# Nanobody mutations at the interface with a DUF5880 domain-containing protein

The target is a DUF5880 domain-containing protein.

Target sequence: MNKAILIREKFGDVVEIDLDISPHKNEIFKIVEGRQTFIGQWPDIDVVIMKPEDGKVKNENTLPPPFDTEDVYGKILLVRMDEHSEPQDFTLEEFKSFCLRHKRLPV

Starting nanobody, numbered sequentially rather than by an antibody scheme: EVQLVESGGGLVQPGRSLTLSCAASGFSVSKHIMGWYRQAPGKQRELVAAIQKGLIAYADSVKGRFTISRDNAKNSIYLQMNSLRPEDTALYYCAAQEPTTIEFGYWGQGTQVTVSS

Modelled complex:
Amino acid sequence: MNKAILIREKFGDVVEIDLDISPHKNEIFKIVEGRQTFIGQWPDIDVVIMKPEDGKVKNENTLPPPFDTEDVYGKILLVRMDEHSEPQDFTLEEFKSFCLRHKRLPV
Amino acid sequence: EVQLVESGGGLVQPGRSLTLSCAASGFSVSKHIMGWYRQAPGKQRELVAAIQKGLIAYADSVKGRFTISRDNAKNSIYLQMNSLRPEDTALYYCAAQEPTTIEFGYWGQGTQVTVSS
Repeated sequence: MNKAILIREKFGDVVEIDLDISPHKNEIFKIVEGRQTFIGQWPDIDVVIMKPEDGKVKNENTLPPPFDTEDVYGKILLVRMDEHSEPQDFTLEEFKSFCLRHKRLPV
Repeated sequence: EVQLVESGGGLVQPGRSLTLSCAASGFSVSKHIMGWYRQAPGKQRELVAAIQKGLIAYADSVKGRFTISRDNAKNSIYLQMNSLRPEDTALYYCAAQEPTTIEFGYWGQGTQVTVSS
């Protein structure tokens, strides 16, 4: 079990959850409410970004760059995975700090 | 130079198995989103399976039958295809997506899988 971030569709609906990535538990499918697919990753913080393939409701939350240019449908799941493909905690505090750095960087 | 080379396709009977391989060069498969896509004649290319840092996604049509895997030492990904059906007939592509982009930017030439009696 590791901390992960779930971004639900309503603006500002961002929560920290406990996640078990064991494939046989199918928790990611249940959490994103559908077949999961990838958006991408922020490699500097080792966070993988997932969404449902067939999300129906536009997510009102904007992801930090470079993933801020496309509409995302459905819930978004953020999971930290290290260089050895082992899950690590990713907390809400860490996510908020990451968002501030990317939105507040000087030009 | 980035290259993706698929192998392992062929003609098989329904219910049989095949393993596809994709050898990558010019980048590390461990740092990219790696995927298998397929395209049947007259149809759009569709995702079959993808892997990123041990997290896996499958198309509904192949879940439980196909398994994607990664071998970092060989810089390769694989697709184990079990219980093959005629509707799995397609040209199968290996693809890679840079971790910070939203599109697969690198594609192999494809390997044909034909499932027929």

All structures and binding outcomes here are computed predictions, with no affinity measurements behind them.

## 1. Ala50Pro and Gly54Asn

In CDR2 of the starting nanobody, the first baseline, Ala50 rests against target Phe38 and Gly54 grazes target Ser85. What happens with Ala50Pro and Gly54Asn?

Result: The pair is predicted to be deleterious, and the baseline stays. No reliable complex emerges, so the new contacts are unknown. Adding proline and removing glycine both restrict the backbone, which may distort CDR2.

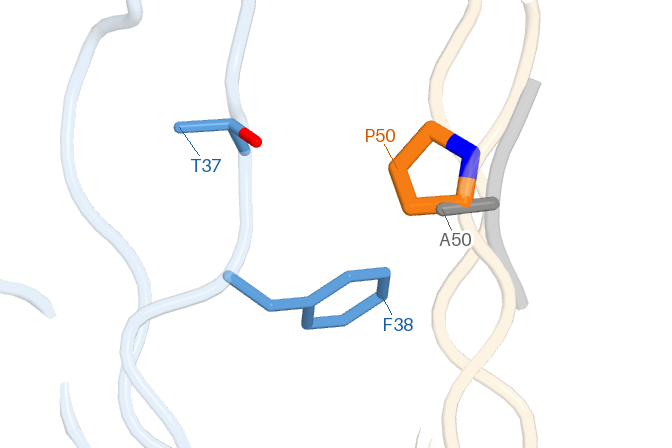
Ala50Pro, overlaid on the earlier design's pose, with the old side chain in gray, the new one in orange, and target Thr37 and Phe38 in blue. Dashes in these pictures mark polar contacts in a single prediction; the discussion ignores those that don't recur across predictions.

## 2. Ala50Tyr

Binder Ala50 offers only a methyl group to target Phe38. How does an aromatic ring fare in Ala50Tyr?

Result: This candidate is predicted to bind more weakly and is dropped. Its placement on the target is uncertain, but the space beside Phe38 may be too tight for tyrosine.

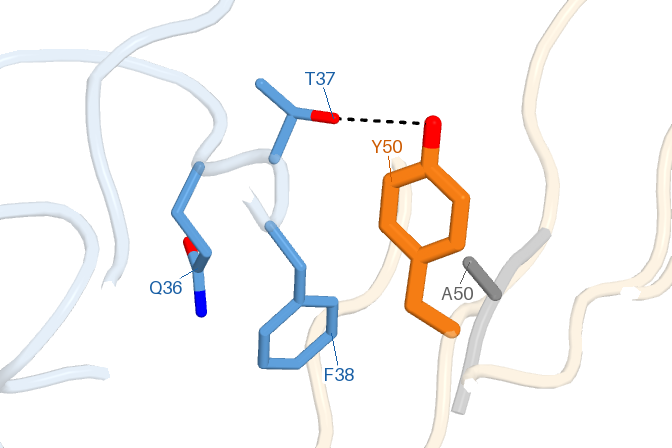
Ala50Tyr beside target Gln36, Thr37 and Phe38.

## 3. Ile33Thr and Ala57Val

Binder Ile33, in CDR1, contacts target Phe38, while Ala57, in CDR2, lies against target Gln36. What do Ile33Thr and Ala57Val do together?

Result: They give a predicted loss, and neither is kept. The model settles on no dependable binding arrangement. Threonine may cover Phe38 less well, or valine may crowd its neighbors; the pair cannot separate these effects.

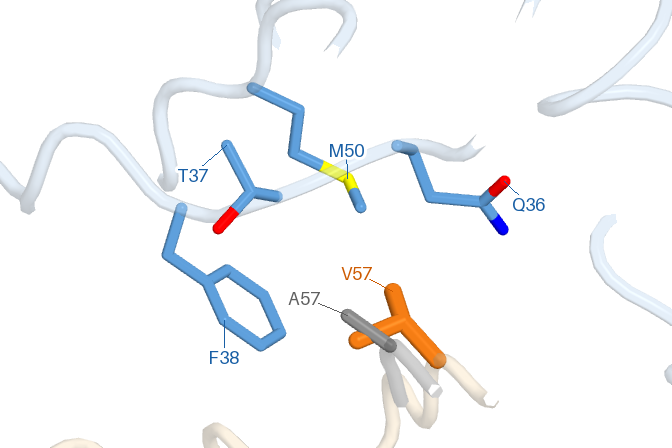
Ala57Val with target Gln36, Thr37, Phe38 and Met50.

## 4. Ala57Leu and Pro99Gln

Binder Ala57 touches target Gln36. In CDR3, Pro99 lies against target Gln41, and their backbones share a hydrogen bond. How do Ala57Leu and Pro99Gln compare with the baseline?

Result: The combination is computed to be unfavorable and is set aside, with no trustworthy structure to inspect. Leucine might be too bulky, and losing proline might loosen the loop that meets Gln41.

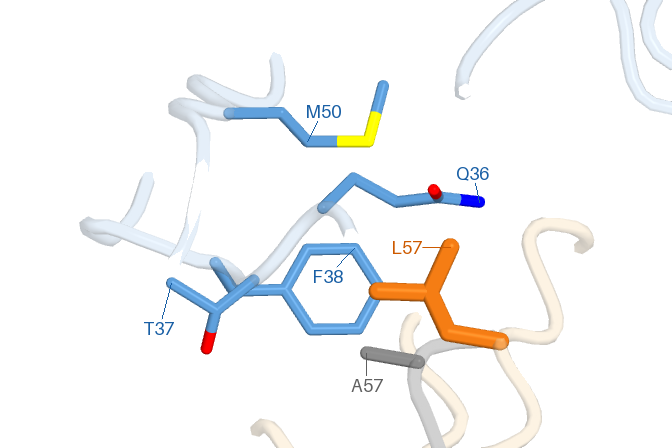
Ala57Leu near target Gln36, Thr37, Phe38 and Met50.

## 5. Gln52Phe and Ile56Thr

In CDR2, Gln52 sits against target Phe38 and Val48, and Ile56 makes a backbone hydrogen bond to target Gln36. What follows from Gln52Phe and Ile56Thr?

Result: The candidate is predicted to bind more tightly and becomes the baseline. Phe52 keeps the contacts with target Phe38 and Val48 and adds Gln41, while binder Lys53 stops packing against Gln41 and Val48. Thr56 preserves the backbone bond. A phenyl ring plausibly suits this hydrophobic patch better than a polar amide, although neither mutation is tested alone.

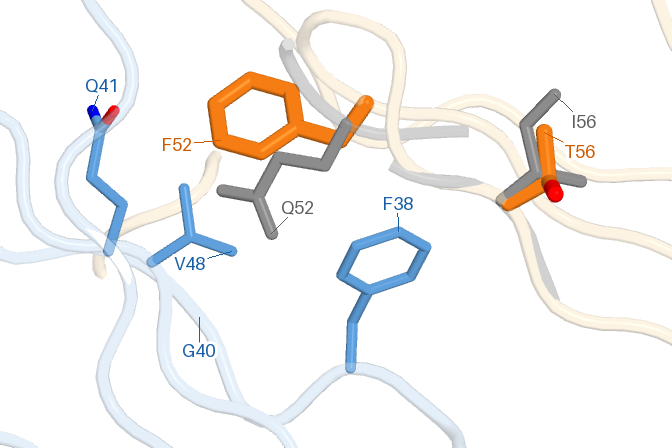
Gln52Phe and Ile56Thr with target Phe38, Gly40, Gln41 and Val48.

## 6. Leu55Glu and Ala57Leu

Leu55 of CDR2 nestles among target Ile21, Phe38, Val48 and Met81, and binder Ala57 meets target Gln36. What is the effect of Leu55Glu with Ala57Leu?

Result: Weaker binding is predicted, so the baseline holds. The bound geometry is unresolved. Burying a carboxylate among nonpolar side chains is probably costly, though Ala57Leu, also present in candidate 4, may contribute.

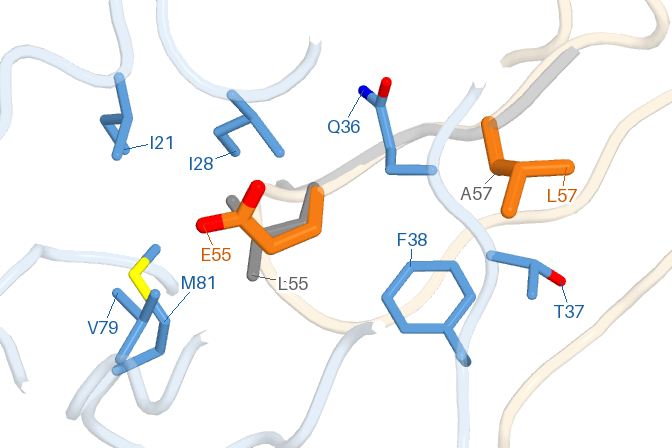
Leu55Glu and Ala57Leu, overlaid on the earlier design's pose, with target residues including Ile21, Gln36, Phe38 and Met81.

## 7. Leu55Thr

Leu55Thr alone puts a shorter, uncharged side chain where the binder's leucine meets target Ile21, Phe38, Val48 and Met81. How does it fare?

Result: The predicted loss is large, and Leu55 stays. The candidate cannot be placed with confidence, but this single mutation shows that the position matters in the model. Threonine probably lacks both the reach and the hydrophobic surface to fill the site.

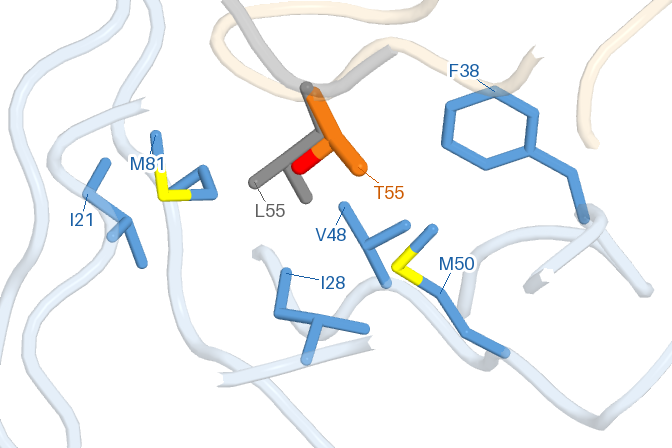
Leu55Thr, overlaid on the earlier design's pose, among target Ile21, Ile28, Phe38, Val48, Met50 and Met81.

## 8. Ile33Val and Thr100Gln

Binder Ile33 leans on target Phe38, and Thr100 of CDR3 on target Pro43. What happens when Ile33Val shortens one side chain and Thr100Gln lengthens the other?

Result: The pair is predicted to be strongly deleterious and is discarded. No reliable contacts can be read. Valine may leave a gap beside Phe38, glutamine may crowd Pro43, or both.

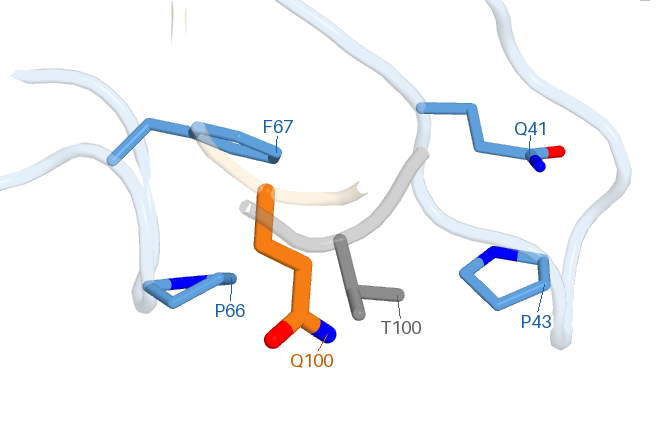
Thr100Gln beside target Gln41, Pro43, Pro66 and Phe67.

## 9. Ile102Val

Ile102 of CDR3 contacts target Phe67 and Glu70. Does trimming one carbon with Ile102Val matter?

Result: The mutation is predicted to be beneficial and joins the baseline. Val102 stays against Phe67 but no longer packs against Glu70. A smaller hydrophobic group may sit more comfortably near that acidic residue, though the contacts alone do not explain the gain.

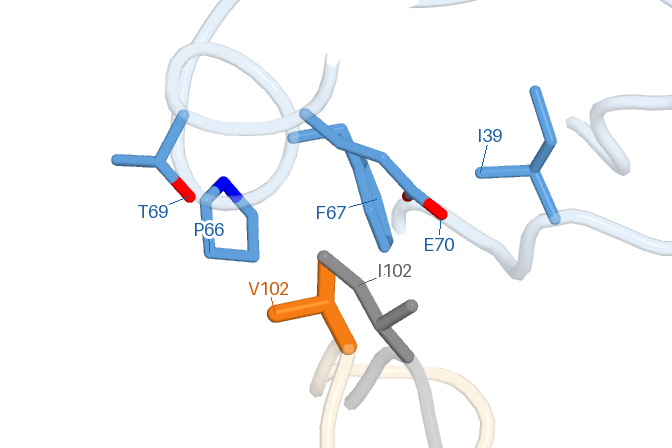
Ile102Val with target Ile39, Pro66, Phe67, Thr69 and Glu70.

## 10. Thr100Gly and Thr101Ser

In CDR3, Thr100 rests on target Pro43, while Thr101 only brushes target Ile39 and Phe67. What do Thr100Gly and Thr101Ser bring?

Result: They bring a large predicted gain, and both are carried forward. Gly100 merely skims target Gln41, Pro43, Pro66 and Phe67, and Ser101 grazes Phe67.

Elsewhere, binder Lys31 gains a backbone hydrogen bond to target Gln41, Ile33 reaches target Gly40, and Lys53 meets target Asp82. Lys53 gives up its hydrogen bond to Gln41 and its salt bridge with target Asp46, and binder Leu55 loses contact with target Val48. Removing two branched side chains may let the loop relax and the nanobody settle differently, but the credit cannot be divided between them.

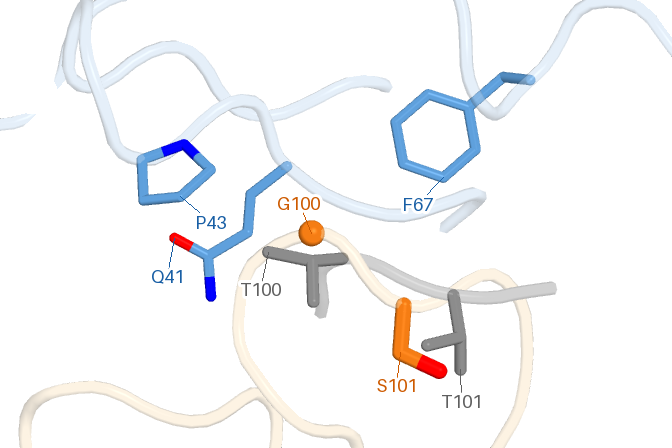
Thr100Gly and Thr101Ser near target Gln41, Pro43 and Phe67.

## 11. Tyr58Asp and Ala59Leu

Tyr58 of CDR2 makes only glancing contact with target Arg35 and Glu53, as binder Ala59 does with Glu53. How do Tyr58Asp and Ala59Leu affect the design?

Result: The pair is predicted to be roughly neutral and is not adopted. Asp58 lightly touches target Arg35 and Gln36, with no salt bridge, and Leu59 just reaches Arg35. Both positions seem peripheral enough to tolerate different chemistry.

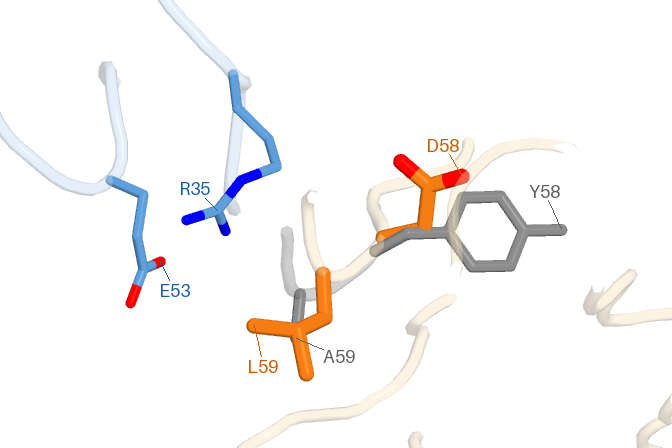
Tyr58Asp and Ala59Leu with target Arg35 and Glu53.

## 12. Ile33Tyr and Gln97Tyr

Binder Ile33 now covers target Phe38 and Gly40, and Gln97 of CDR3 hydrogen-bonds to the backbone of target Ile39. What comes of Ile33Tyr and Gln97Tyr?

Result: This candidate is predicted to bind far more weakly, leaving the baseline unchanged. It has no convincing bound orientation. Both original residues lie close to the target's main chain, where there may be little room for rings, and the glutamine's hydrogen bond is probably lost.

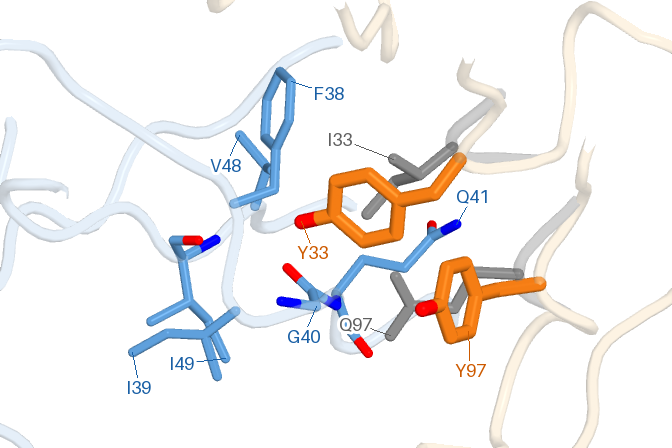
Ile33Tyr and Gln97Tyr, overlaid on the earlier design's pose, with target residues including Phe38, Ile39, Gly40 and Gln41.

## 13. Gly100Ile

Binder Gly100 passes lightly over target Gln41, Pro43, Pro66 and Phe67. What does a hydrophobic side chain do here in Gly100Ile?

Result: It is computed to be highly unfavorable, so glycine remains. Ile100 does pack against Pro43 and Pro66, which shows that added contact need not improve a design. The contacts do not explain the loss; a bulky, branched residue may strain the loop.

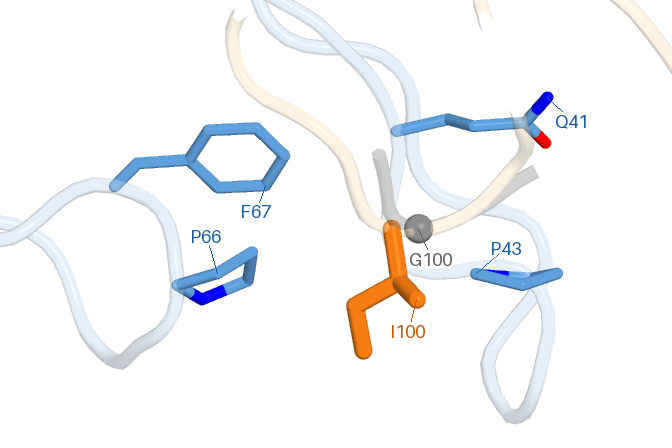
Gly100Ile beside target Gln41, Pro43, Pro66 and Phe67.

## 14. Leu55Val and Pro99Leu

In this baseline, binder Leu55 contacts target Ile21, Phe38, Met50 and Met81, while binder Pro99 lies against target Gln41 and Pro43. How do the nonpolar swaps Leu55Val and Pro99Leu fare?

Result: A large loss is predicted, and both are rejected. Val55 keeps Phe38 and Met81 and picks up target Ile28, but loses Ile21 and Met50. Leu99 only grazes Gln41, and binder Val102 loses a contact it had with target Pro66. Shape seems to matter beyond hydrophobicity, although either mutation could dominate.

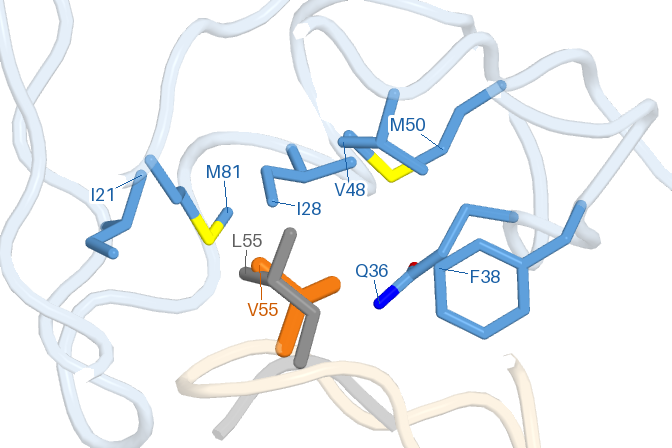
Leu55Val among target residues including Ile21, Ile28, Phe38, Met50 and Met81.

## 15. Pro99His

Binder Pro99 sits against target Gln41 and Pro43. What happens when Pro99His supplies a side chain that can form hydrogen bonds?

Result: The mutation is predicted to be deleterious, and proline is retained. His99 hydrogen-bonds to Gln41 and still touches Pro43, and binder Lys53 regains its salt bridge with target Asp46. However, binder Val102 again loses target Pro66. Proline may hold CDR3 in a shape worth more than the added polar interactions.

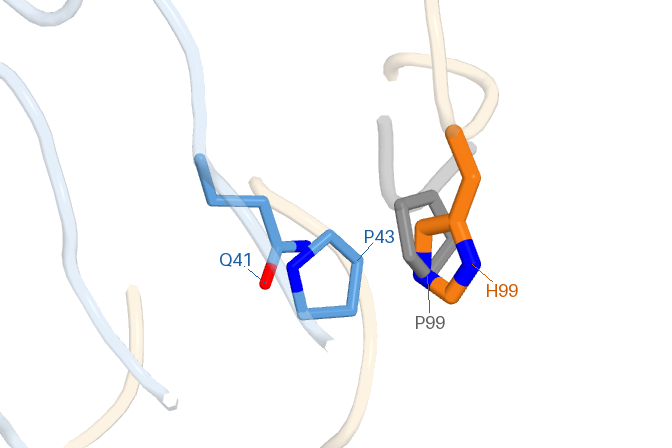
Pro99His with target Gln41 and Pro43.

## 16. Thr56Ile and Gln97Asp

Binder Thr56 makes a backbone hydrogen bond to target Gln36, and binder Gln97 bonds to the main chain of target Ile39. What follows when Thr56Ile restores the starting residue alongside Gln97Asp?

Result: Binding is predicted to be much weaker, and the baseline stands. Ile56 keeps the backbone bond, whereas Asp97 bonds to target Gln41 instead of Ile39. Aspartate is shorter and lacks glutamine's amide donor, a plausible cause, but the reversion at position 56 may also play a part.

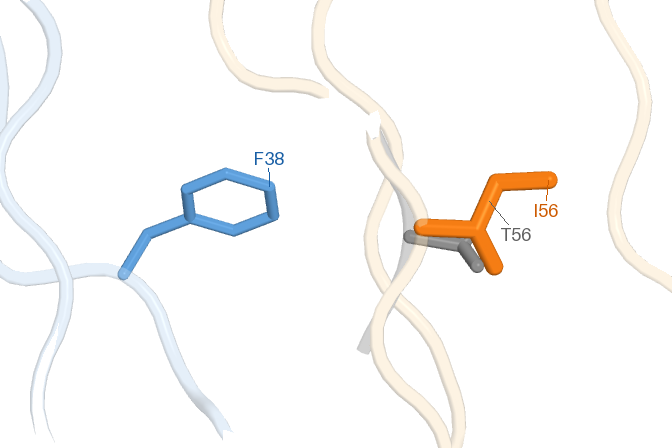
Thr56Ile with target Phe38.

## 17. Gly100Ser and Val102Thr

Binder Gly100 skims target Gln41, Pro43, Pro66 and Phe67, and binder Val102 rests on the latter two. What is the effect of introducing hydroxyl groups through Gly100Ser and Val102Thr?

Result: Predicted binding is essentially unchanged, and the baseline is kept. Ser100 makes only faint contacts, Thr102 holds Pro66 and Phe67, and binder Leu55 regains target Val48. Serine is small and threonine resembles valine in shape, so size may count for more than polarity here.

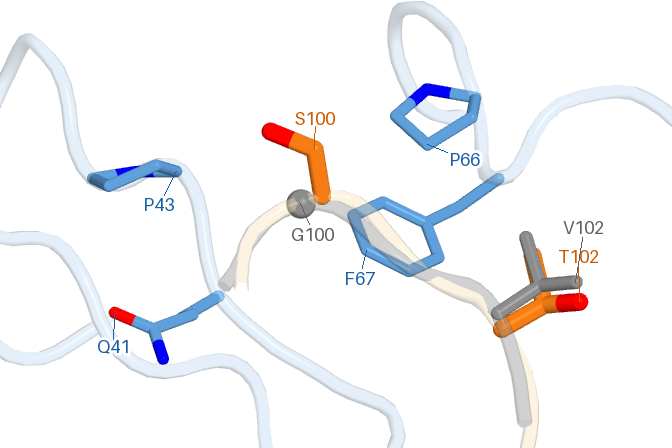
Gly100Ser and Val102Thr near target Gln41, Pro43, Pro66 and Phe67.

## 18. Ala57Val and Gln97Met

Binder Ala57 now touches target Phe38, while binder Gln97 bonds to the backbone of target Ile39. How do Ala57Val and Gln97Met compare?

Result: The pair is computed to be unfavorable and is not kept. Val57 contacts target Gln36 as well as Phe38, but Met97 only brushes target Ile39 and Gly40, without the hydrogen bond. That missing bond is a likely cost, though every candidate that enlarges Ala57 also shows a predicted loss.

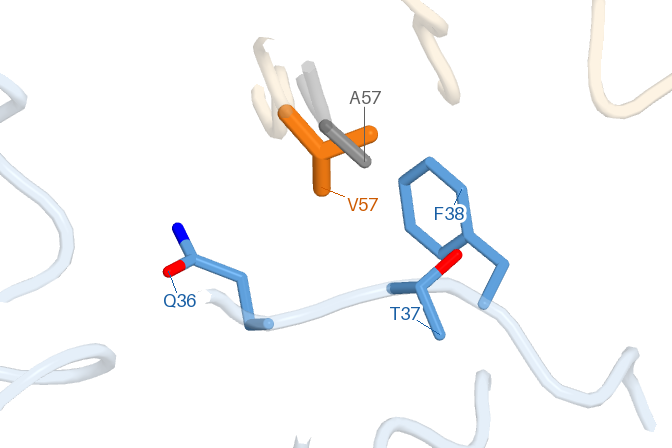
Ala57Val beside target Gln36, Thr37 and Phe38.

## The best design

Candidate 10 is the best overall and is predicted to bind far more tightly than the start. It carries Gln52Phe, Ile56Thr, Thr100Gly, Thr101Ser and Ile102Val.

Final sequence: EVQLVESGGGLVQPGRSLTLSCAASGFSVSKHIMGWYRQAPGKQRELVAAIFKGLTAYADSVKGRFTISRDNAKNSIYLQMNSLRPEDTALYYCAAQEPGSVEFGYWGQGTQVTVSS

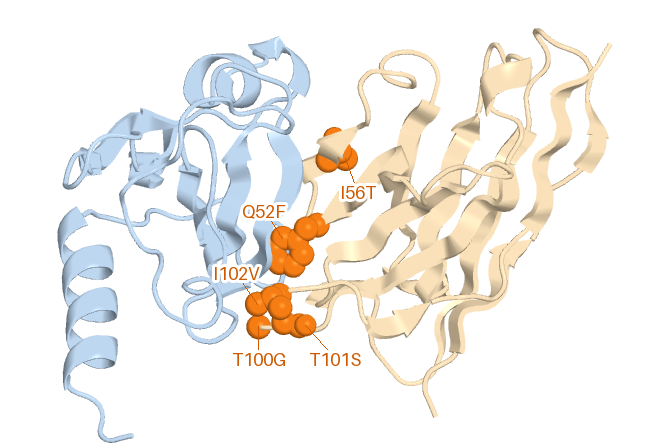
The final complex, with the target in pale blue, the binder in pale orange, and side chains that differ from the start as orange spheres.

## What this target wants from a binder

The predictions favor a close hydrophobic fit around target Phe38, supplied by binder Ile33, Ala50, Phe52, Leu55 and Ala57. Leu55 also reaches target Ile21, Met50 and Met81, and every candidate replacing it fares worse. Alanine appears preferable at positions 50 and 57, although the evidence at 57, as at 33 and 52, comes only from paired mutations.

Around this core, the favored design makes hydrogen bonds involving the main chain: binder Lys31, Lys53, Thr56 and Gln97 pair with target Gln41, Met81, Gln36 and Ile39, respectively. In the binder's framework, Asp60 forms a salt bridge with target Arg35 and Arg70 bonds to target Ser85, though neither is varied.

In CDR3, the predictions favor glutamine at 97, proline at 99, a small residue at 100, and a valine-sized side chain at 102 against target Pro66 and Phe67. They argue against shortening or charging binder position 55, adding bulk at 50, 57 or 100, and trading Pro99 for extra polar contacts.